Researcher: The target is a DNA repair ATPase from Pasteurellaceae, possibly just one domain of it: MNTLAKLLTEAIKQAEQERVKYEEKIKGLNQTILAYQTALNHAKEAIFSSNKKSRNVRFQSSPRQLVAHILKNEPNRWFSTNEITRQTMELDNQPVDDSLPRLHLQTIHSTLNHLVKQSLVEKKLEGKTCYWRLHR

The starting minibinder is: PTLEQKRFIANMYAEFFEEVKNKRELQYTINNFLDEASDFVSPKRLAYFRRQLNRFAKAGDKEGAIRFLRSIF

Computed backbone of the complex, before any changes:
């Protein structure tokens, strides 16, 4: 009878269960941080909404700041242009449905290209999709 | 990028042109395409693209710009 192996197996199982609990807690905290950052953007927009908006503005907040928030929150993740556009619209408190408006996509794509030229963002093309990540 | 990736980029900008509503948005889209294309086309070819796309913008001819973008690669 291998008593030590049985004890170590149970210890590994308990450590794995504890890790899963922390992973769920981190997920919940990330959702909370995003909600607070969205609320902060709304507070800033309320101040700026008393000012005139320029014509043809697709985003209330700065697209650069919205993109930076998304990329910095998950610095190792590669995001598609569609994913970033969806998340920036959500942060900017805009309705988001299954199809994304092309001019919003262009604004985000252009913002990301400018950040690549400044060495703040990495770009890669895989097949017919552009992916973006925070520059290391 | 590969030839197919260049076509993808050009087609993406053609799709952006489809929702353009006025001359300012047309010029914005042209400038964005030229800025991105500058990373992978020669200066002589970029100058050609700039001349052709600016002619379409001046004429208000977004359909011409779309056809051009879908044909250059």
């Amino acid at each position: 009878m291998n008593t030590l192996a049985k004890l170590l197996t149970e210890a590994i199982k308990q450590a794995e269960q504890e890790r899963v609990k922390y992973e769920e807690k981190i997920k919940g905290l990330n959702q909370t941080i995003l909600a607070y950052q969205t609320a902060l953007n709304h507070a800033k927009e309320a101040i700026f909404s008393s000012n005139k908006k320029s014509r043809n503005v697709r985003f209330q907040s700065s697209p650069r700041q919205l993109v930076a928030h998304i990329l910095k929150n998950e610095p190792n993740r590669w995001f598609s242009t569609n994913e970033i556009t969806r998340q920036t619209m959500e942060l900017d408190n805009q309705p988001v449905d299954d199809s994304l408006p092309r001019l919003h996509l262009q604004t985000i794509h252009s913002t990301l290209n400018h950040l690549v030229k400044q060495s703040l963002v990495e770009k890669k093309l895989e097949g017919k999709t552009c992916y973006w990540r925070l520059h290391r | 990028p590969t030839l197919e990736q260049k076509r993808f980029i050009a087609n993406m900008y053609a799709e952006f042109f489809e929702e353009v509503k006025n001359k300012r948005e047309l010029q914005y889209t042209i400038n964005n395409f030229l800025d991105e294309a500058s990373d992978f086309v020669s200066p002589k070819r970029l100058a050609y693209f700039r001349r052709q796309l600016n002619r379409f913008a001046k004429a208000g001819d977004k359909e011409g710009a779309i056809r051009f973008l879908r044909s250059i690669f």

Modeller: All structures and binding changes here are computed, not measured.

Researcher: The first step is Glu36 to Trp, in binder helix 2. The glutamate hydrogen-bonds to the target's His109 and Asn113 and forms a salt bridge with Lys123. Gain, loss, or wash?

Modeller: A large predicted loss, with no reliable bound position. A bulky, uncharged ring probably cannot satisfy those polar partners. The starting design remains the reference, the best so far, on which each step builds.

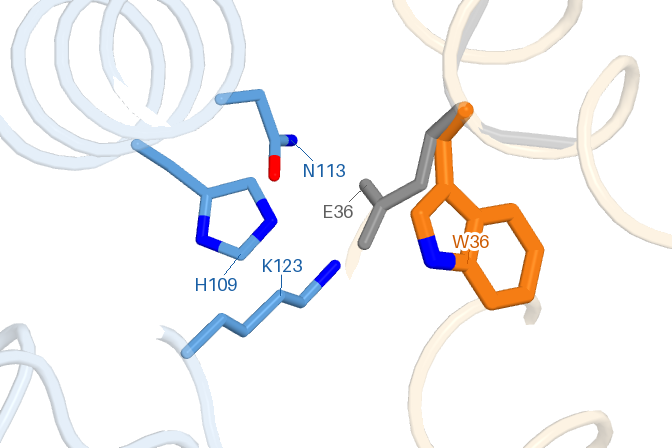
Glu36 to Trp, overlaid on the earlier pose, with the old side chain gray, the new one orange, and target His109, Asn113 and Lys123 blue. The close-ups each come from a single predicted structure, whose polar contacts are dashed; the text goes by what most predictions agree on, which may be fewer bonds.

Researcher: Next, Phe8 to Trp and Met12 to Thr, in binder helix 1. Phe8 rests against target Lys128 and Thr129, Met12 against His109. What's the verdict?

Modeller: Unfavorable: weaker predicted binding, so both are dropped. Trp8 adds contact with target Cys130 and a hydrogen bond to Lys128's backbone, but Thr12 loses His109, perhaps being too short. Either replacement could be responsible.

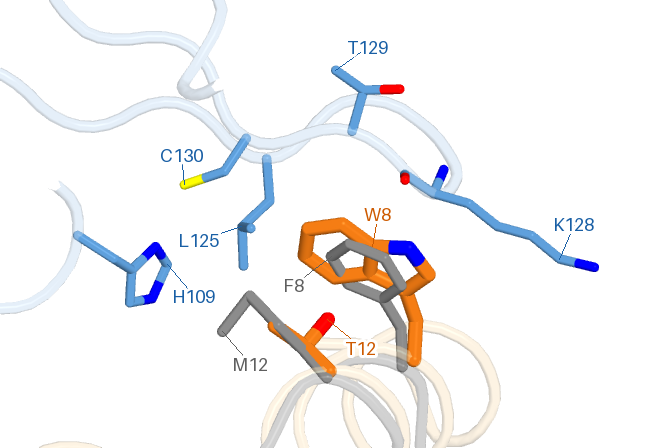
Phe8 to Trp and Met12 to Thr, with target His109, Lys128, Thr129 and Cys130.

Researcher: Asp35, in binder helix 2, has a salt bridge with target Lys117. Does Asp35 to Tyr favor or disfavor binding?

Modeller: It favors binding in the prediction and enters the reference. Tyr35 lies against Asn113, His114 and Lys117 on the target helix, with a backbone hydrogen bond to Lys117, which binder Ser38 now bonds to as well. Covering that broad patch seems worth more than the charge pair.

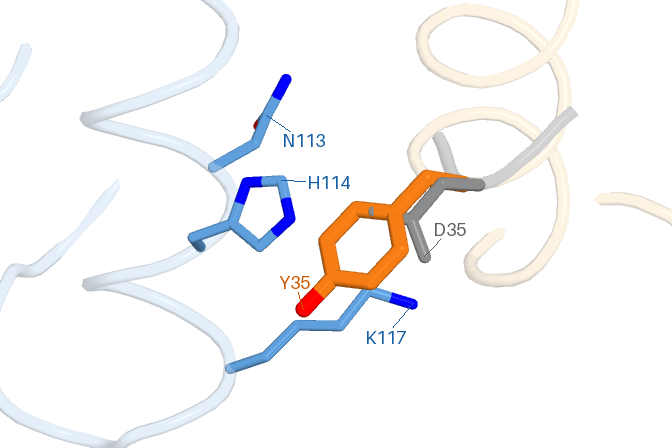
Asp35 to Tyr, with target Asn113, His114 and Lys117.

Researcher: Phe16, in binder helix 1, nestles against target Arg102, Leu105 and Gln106. With Phe16 to Met as the only difference, would binding stay the same?

Modeller: No, it is predicted to fall sharply, so Phe16 stays. Methionine retains only Gln106, and neighboring binder contacts with Arg102 rearrange or vanish. A flexible chain probably fills this site less well than a flat ring.

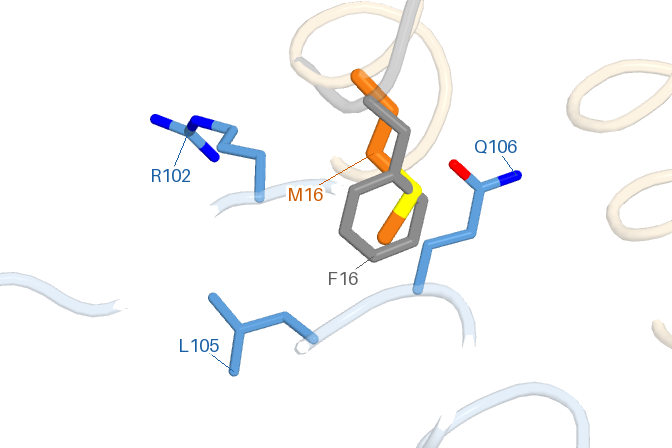
Phe16 to Met, with target Arg102, Leu105 and Gln106.

Researcher: Gln5, early in binder helix 1, touches Leu125 on a target strand and hydrogen-bonds to its backbone. Does Gln5 to Phe make a stronger or weaker binder?

Modeller: Weaker, as modelled, and it is discarded. The ring still touches Leu125 but cannot make the hydrogen bond, which likely explains the loss.

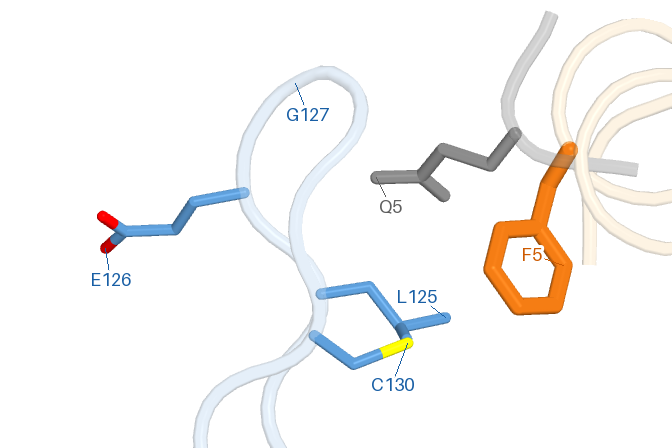
Gln5 to Phe, with target Leu125, Glu126, Gly127 and Cys130.

Researcher: Now Glu25 to Lys with Thr29 to Ile, in binder helix 2. Glu25 only grazes target Leu103, while Thr29 touches and hydrogen-bonds to Gln106. Gain, loss, or wash?

Modeller: A large predicted loss, so neither is kept. Lys25 puts positive charge near target Arg58, and Ile29 touches Gln106 without the hydroxyl needed to bond to it. Both plausibly hurt, but their effects cannot be separated.

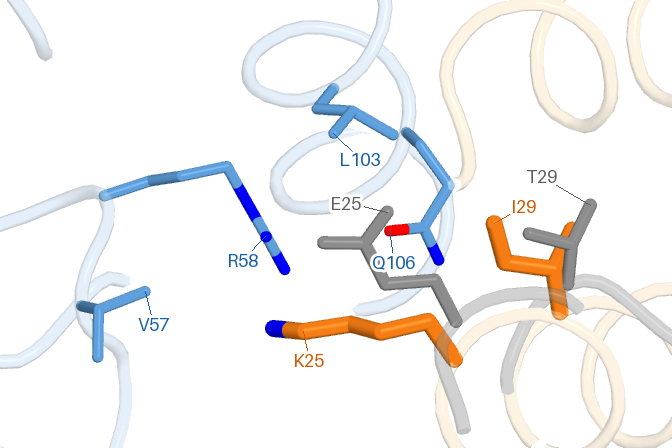
Glu25 to Lys and Thr29 to Ile, with target Arg58, Leu103 and Gln106.

Researcher: What's the verdict on Tyr35 to Met, where the binder's ring covers target Asn113, His114 and Lys117?

Modeller: Unfavorable: predicted binding weakens, and Tyr35 stays. Methionine reaches the same residues, but the backbone hydrogen bond to Lys117 disappears. The rigid ring may hold the helices together more snugly.

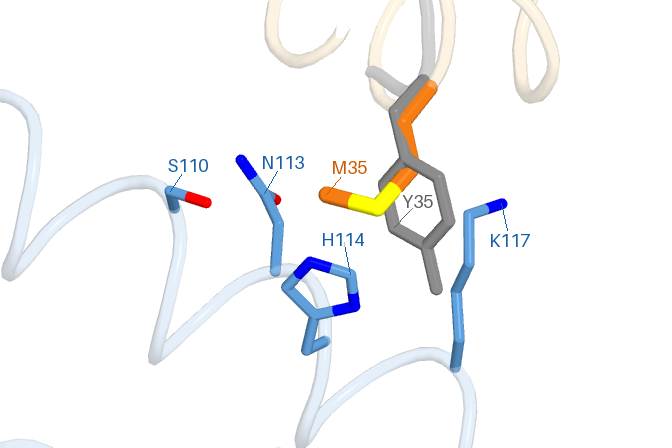
Tyr35 to Met, with target Asn113, His114 and Lys117.

Researcher: Does Thr29 to Gln favor or disfavor binding? The binder's threonine sits against target Gln106 and hydrogen-bonds to it.

Modeller: It is predicted to disfavor binding strongly and is dropped. Gln29 keeps both interactions, so the local contacts don't explain it. However, binder Glu15, Phe16 and Glu19 lose contacts with target Arg102, although Glu19 gains a salt bridge there. The longer side chain may shift how the binder sits.

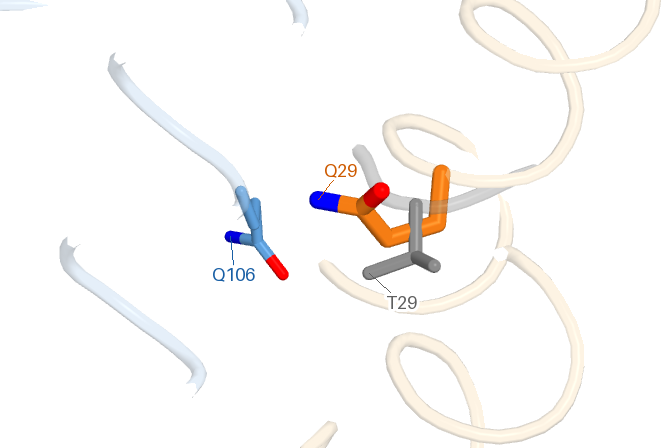
Thr29 to Gln, with target Gln106.

Researcher: Take Phe8 to Gln with Glu18 to Ala, in binder helix 1. Phe8 touches target Lys128, and Glu18 forms a salt bridge with Arg102. Would binding stay the same?

Modeller: No, it is expected to decrease, so the reference stands. Gln8 still touches Lys128, but Ala18 makes no lasting contact, and binder Glu15 also lets go of Arg102. The missing salt bridge is a plausible cause, though Gln8 may contribute.

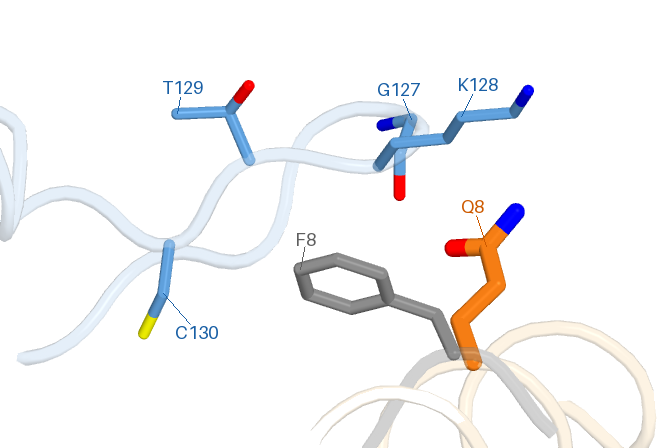
Phe8 to Gln, with target Gly127, Lys128, Thr129 and Cys130.

Researcher: Now Phe8 to Val with Arg24 to Gly. Phe8 leans on target Lys128, while Arg24, in binder helix 2, has no lasting target contact. Stronger or weaker?

Modeller: Stronger, by prediction, and both join the reference. Val8 touches target Leu125 as well as Lys128, so a compact hydrophobic side chain may fit well between strand and loop. Gly24 makes no lasting contact but could act through the binder's shape, so neither gets sole credit.

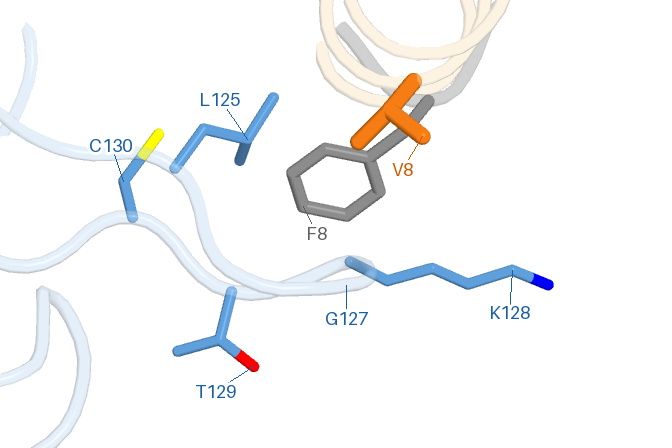
Phe8 to Val, with target Leu125, Lys128 and Cys130.

Researcher: Tyr35 to Lys replaces the binder's ring against target Asn113, His114 and Lys117. Gain, loss, or wash?

Modeller: A large predicted loss, so Tyr35 remains. Lys35 merely brushes Lys117, and binder Glu15 and Glu18 lose hold of target Arg102. Lysine gives up the ring's coverage, and its positive charge is probably unwelcome beside Lys117.

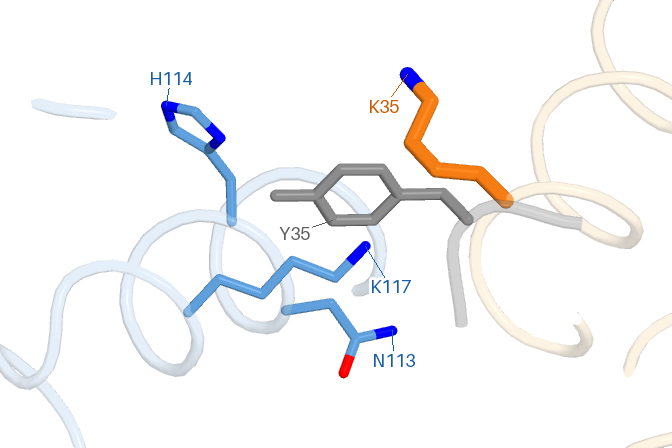
Tyr35 to Lys, with target Asn113, His114 and Lys117.

Researcher: What's the verdict on Glu25 to Met? The binder's glutamate makes only glancing contact with target Leu103.

Modeller: Unfavorable: weaker computed binding, and it is not kept. Met25 does settle against Leu103, but the negative charge is gone. Glu25 formed a salt bridge with target Arg58 in the starting design, so that attraction may still matter.

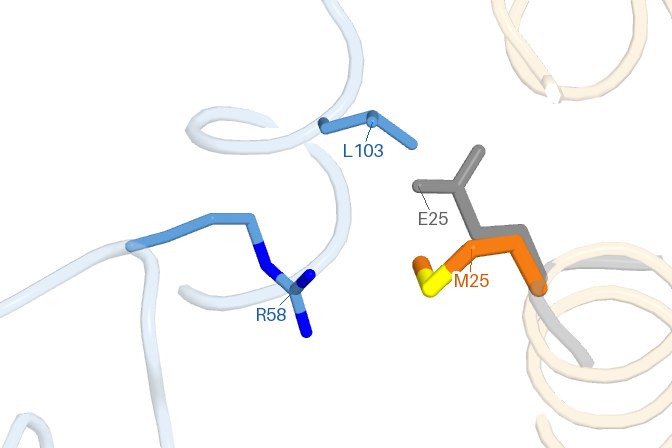
Glu25 to Met, with target Arg58 and Leu103.

Researcher: Does Glu25 to Trp, at that same binder position beside target Leu103, favor or disfavor binding?

Modeller: It disfavors binding in the model, so Glu25 stays. Trp25 lies against target Arg58 and Leu103, while binder Glu15 loses its backbone hydrogen bond to Arg102. Again, added contact seems a poor substitute for the charge.

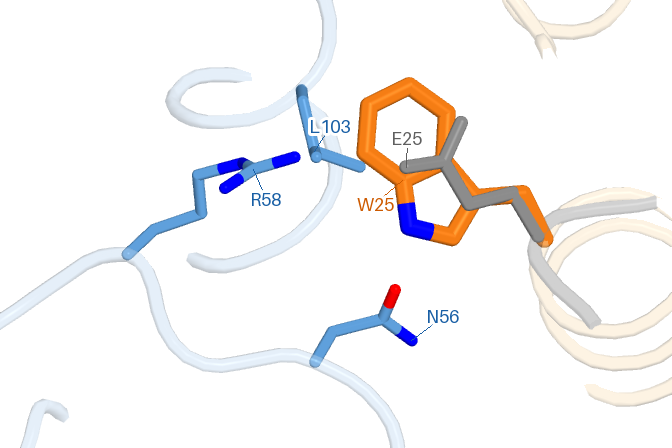
Glu25 to Trp, with target Asn56, Arg58 and Leu103.

Researcher: Consider Phe16 to Val with Asp39 to Glu. Phe16 contacts target Arg102, Leu105 and Gln106, and Asp39, in binder helix 2, has a salt bridge with Lys117. Would binding stay the same?

Modeller: No, a steep decrease is predicted, and both are dropped. Glu39 preserves the salt bridge. Val16 trades target Leu105 for Leu103, and binder Glu18 loses its salt bridge with Arg102. Given the methionine result, I suspect the missing ring, though this pair doesn't isolate it.

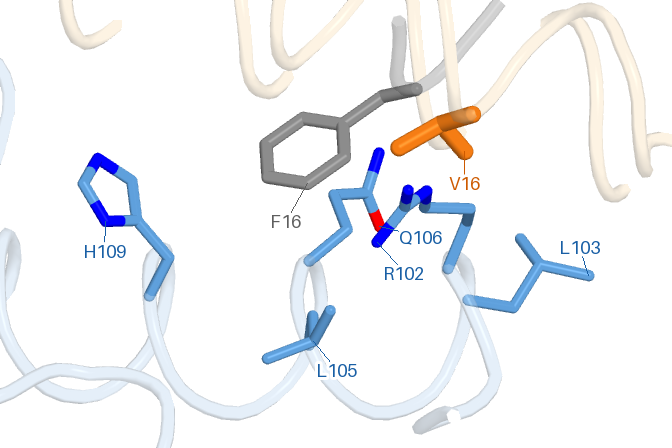
Phe16 to Val, with target Arg102, Leu103, Leu105 and Gln106.

Researcher: Next, Glu15 to Trp with Asn32 to Gln. In binder helix 1, Glu15 touches target Arg102 and has a backbone hydrogen bond to it. In helix 2, Asn32 hydrogen-bonds to Gln106 and Ser110. Stronger or weaker?

Modeller: Much weaker, as predicted, so the reference is unchanged. Trp15 keeps Arg102 and adds target Leu105. Gln32 still touches Ser110 but bonds to His114 instead, and binder Tyr35 loses Asn113. The longer amide may overshoot its partners, but Trp15 could also be responsible.

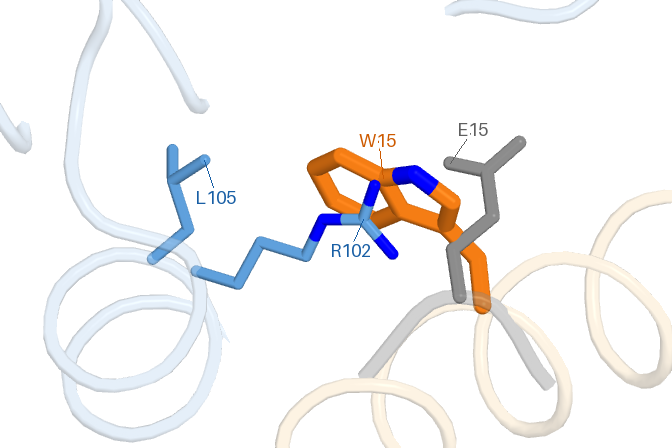
Glu15 to Trp, with target Arg102 and Leu105.

Researcher: Glu36 to Leu replaces the binder side chain that hydrogen-bonds to target His109 and Asn113 and pairs with Lys123. Gain, loss, or wash?

Modeller: A large predicted loss, with no dependable binding arrangement, so Glu36 stays. Leucine is far smaller than tryptophan yet fares similarly, which points to the lost carboxylate more than to bulk.

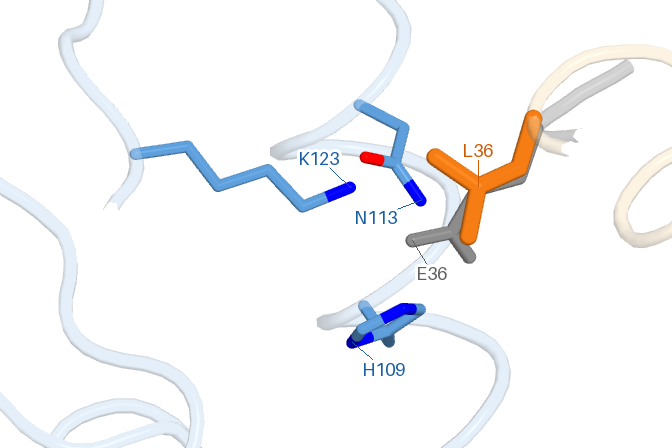
Glu36 to Leu, overlaid on the earlier pose, with target His109, Asn113 and Lys123.

Researcher: What's the verdict on Phe16 to Tyr, at the binder position facing target Arg102, Leu105 and Gln106?

Modeller: Favorable: stronger predicted binding, and it becomes the reference. Tyr16 keeps those contacts and also touches and hydrogen-bonds to target His109. Binder Tyr13 takes over from Met12 against that histidine. The ring likely preserves the fit while the hydroxyl adds a polar anchor.

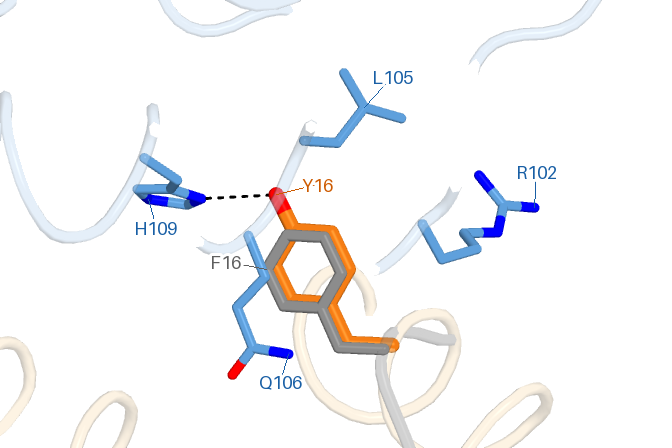
Phe16 to Tyr, with target Arg102, Leu105, Gln106 and His109.

Researcher: Which design comes out best overall?

Modeller: The one carrying Phe8 to Val, Phe16 to Tyr, Arg24 to Gly and Asp35 to Tyr. It is predicted to bind far better than the start, with a confidently modelled interface.

Its sequence is: PTLEQKRVIANMYAEYFEEVKNKGELQYTINNFLYEASDFVSPKRLAYFRRQLNRFAKAGDKEGAIRFLRSIF

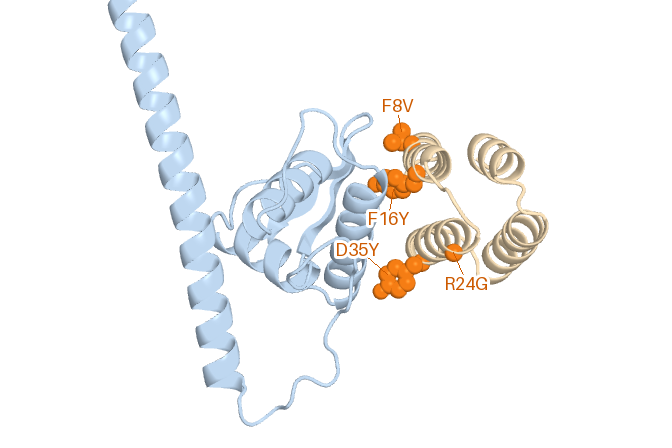
The final complex, with the target pale blue, the binder pale orange and side chains that differ from the start as orange spheres.

Researcher: What does this target want from a binder?

Modeller: The predictions favor aromatic rings against the target helix running from Arg102 to Lys117. Tyrosine does best among the residues tried at binder position 16, where it reaches His109, and at 35, where it covers Asn113, His114 and Lys117.

Around those rings they favor well-matched polar side chains: Glu36 for target His109, Asn113 and Lys123, and the short Thr29 and probably Asn32 for Gln106. Binder Glu19 holds target Arg102, while Ser38 and Asp39 hold Lys117. Near target Leu125, they favor glutamine at binder position 5, and valine at 8 looks suitable, though it was only tried alongside Gly24.

They argue against hydrophobic replacements for binder Gln5, Glu25 or Glu36, removing the ring at 16 or 35, lengthening Thr29, and placing positive charge near target Lys117 or, less certainly, Arg58. Extra contact alone does not reliably improve predicted binding, especially when it costs a charge or hydrogen bond.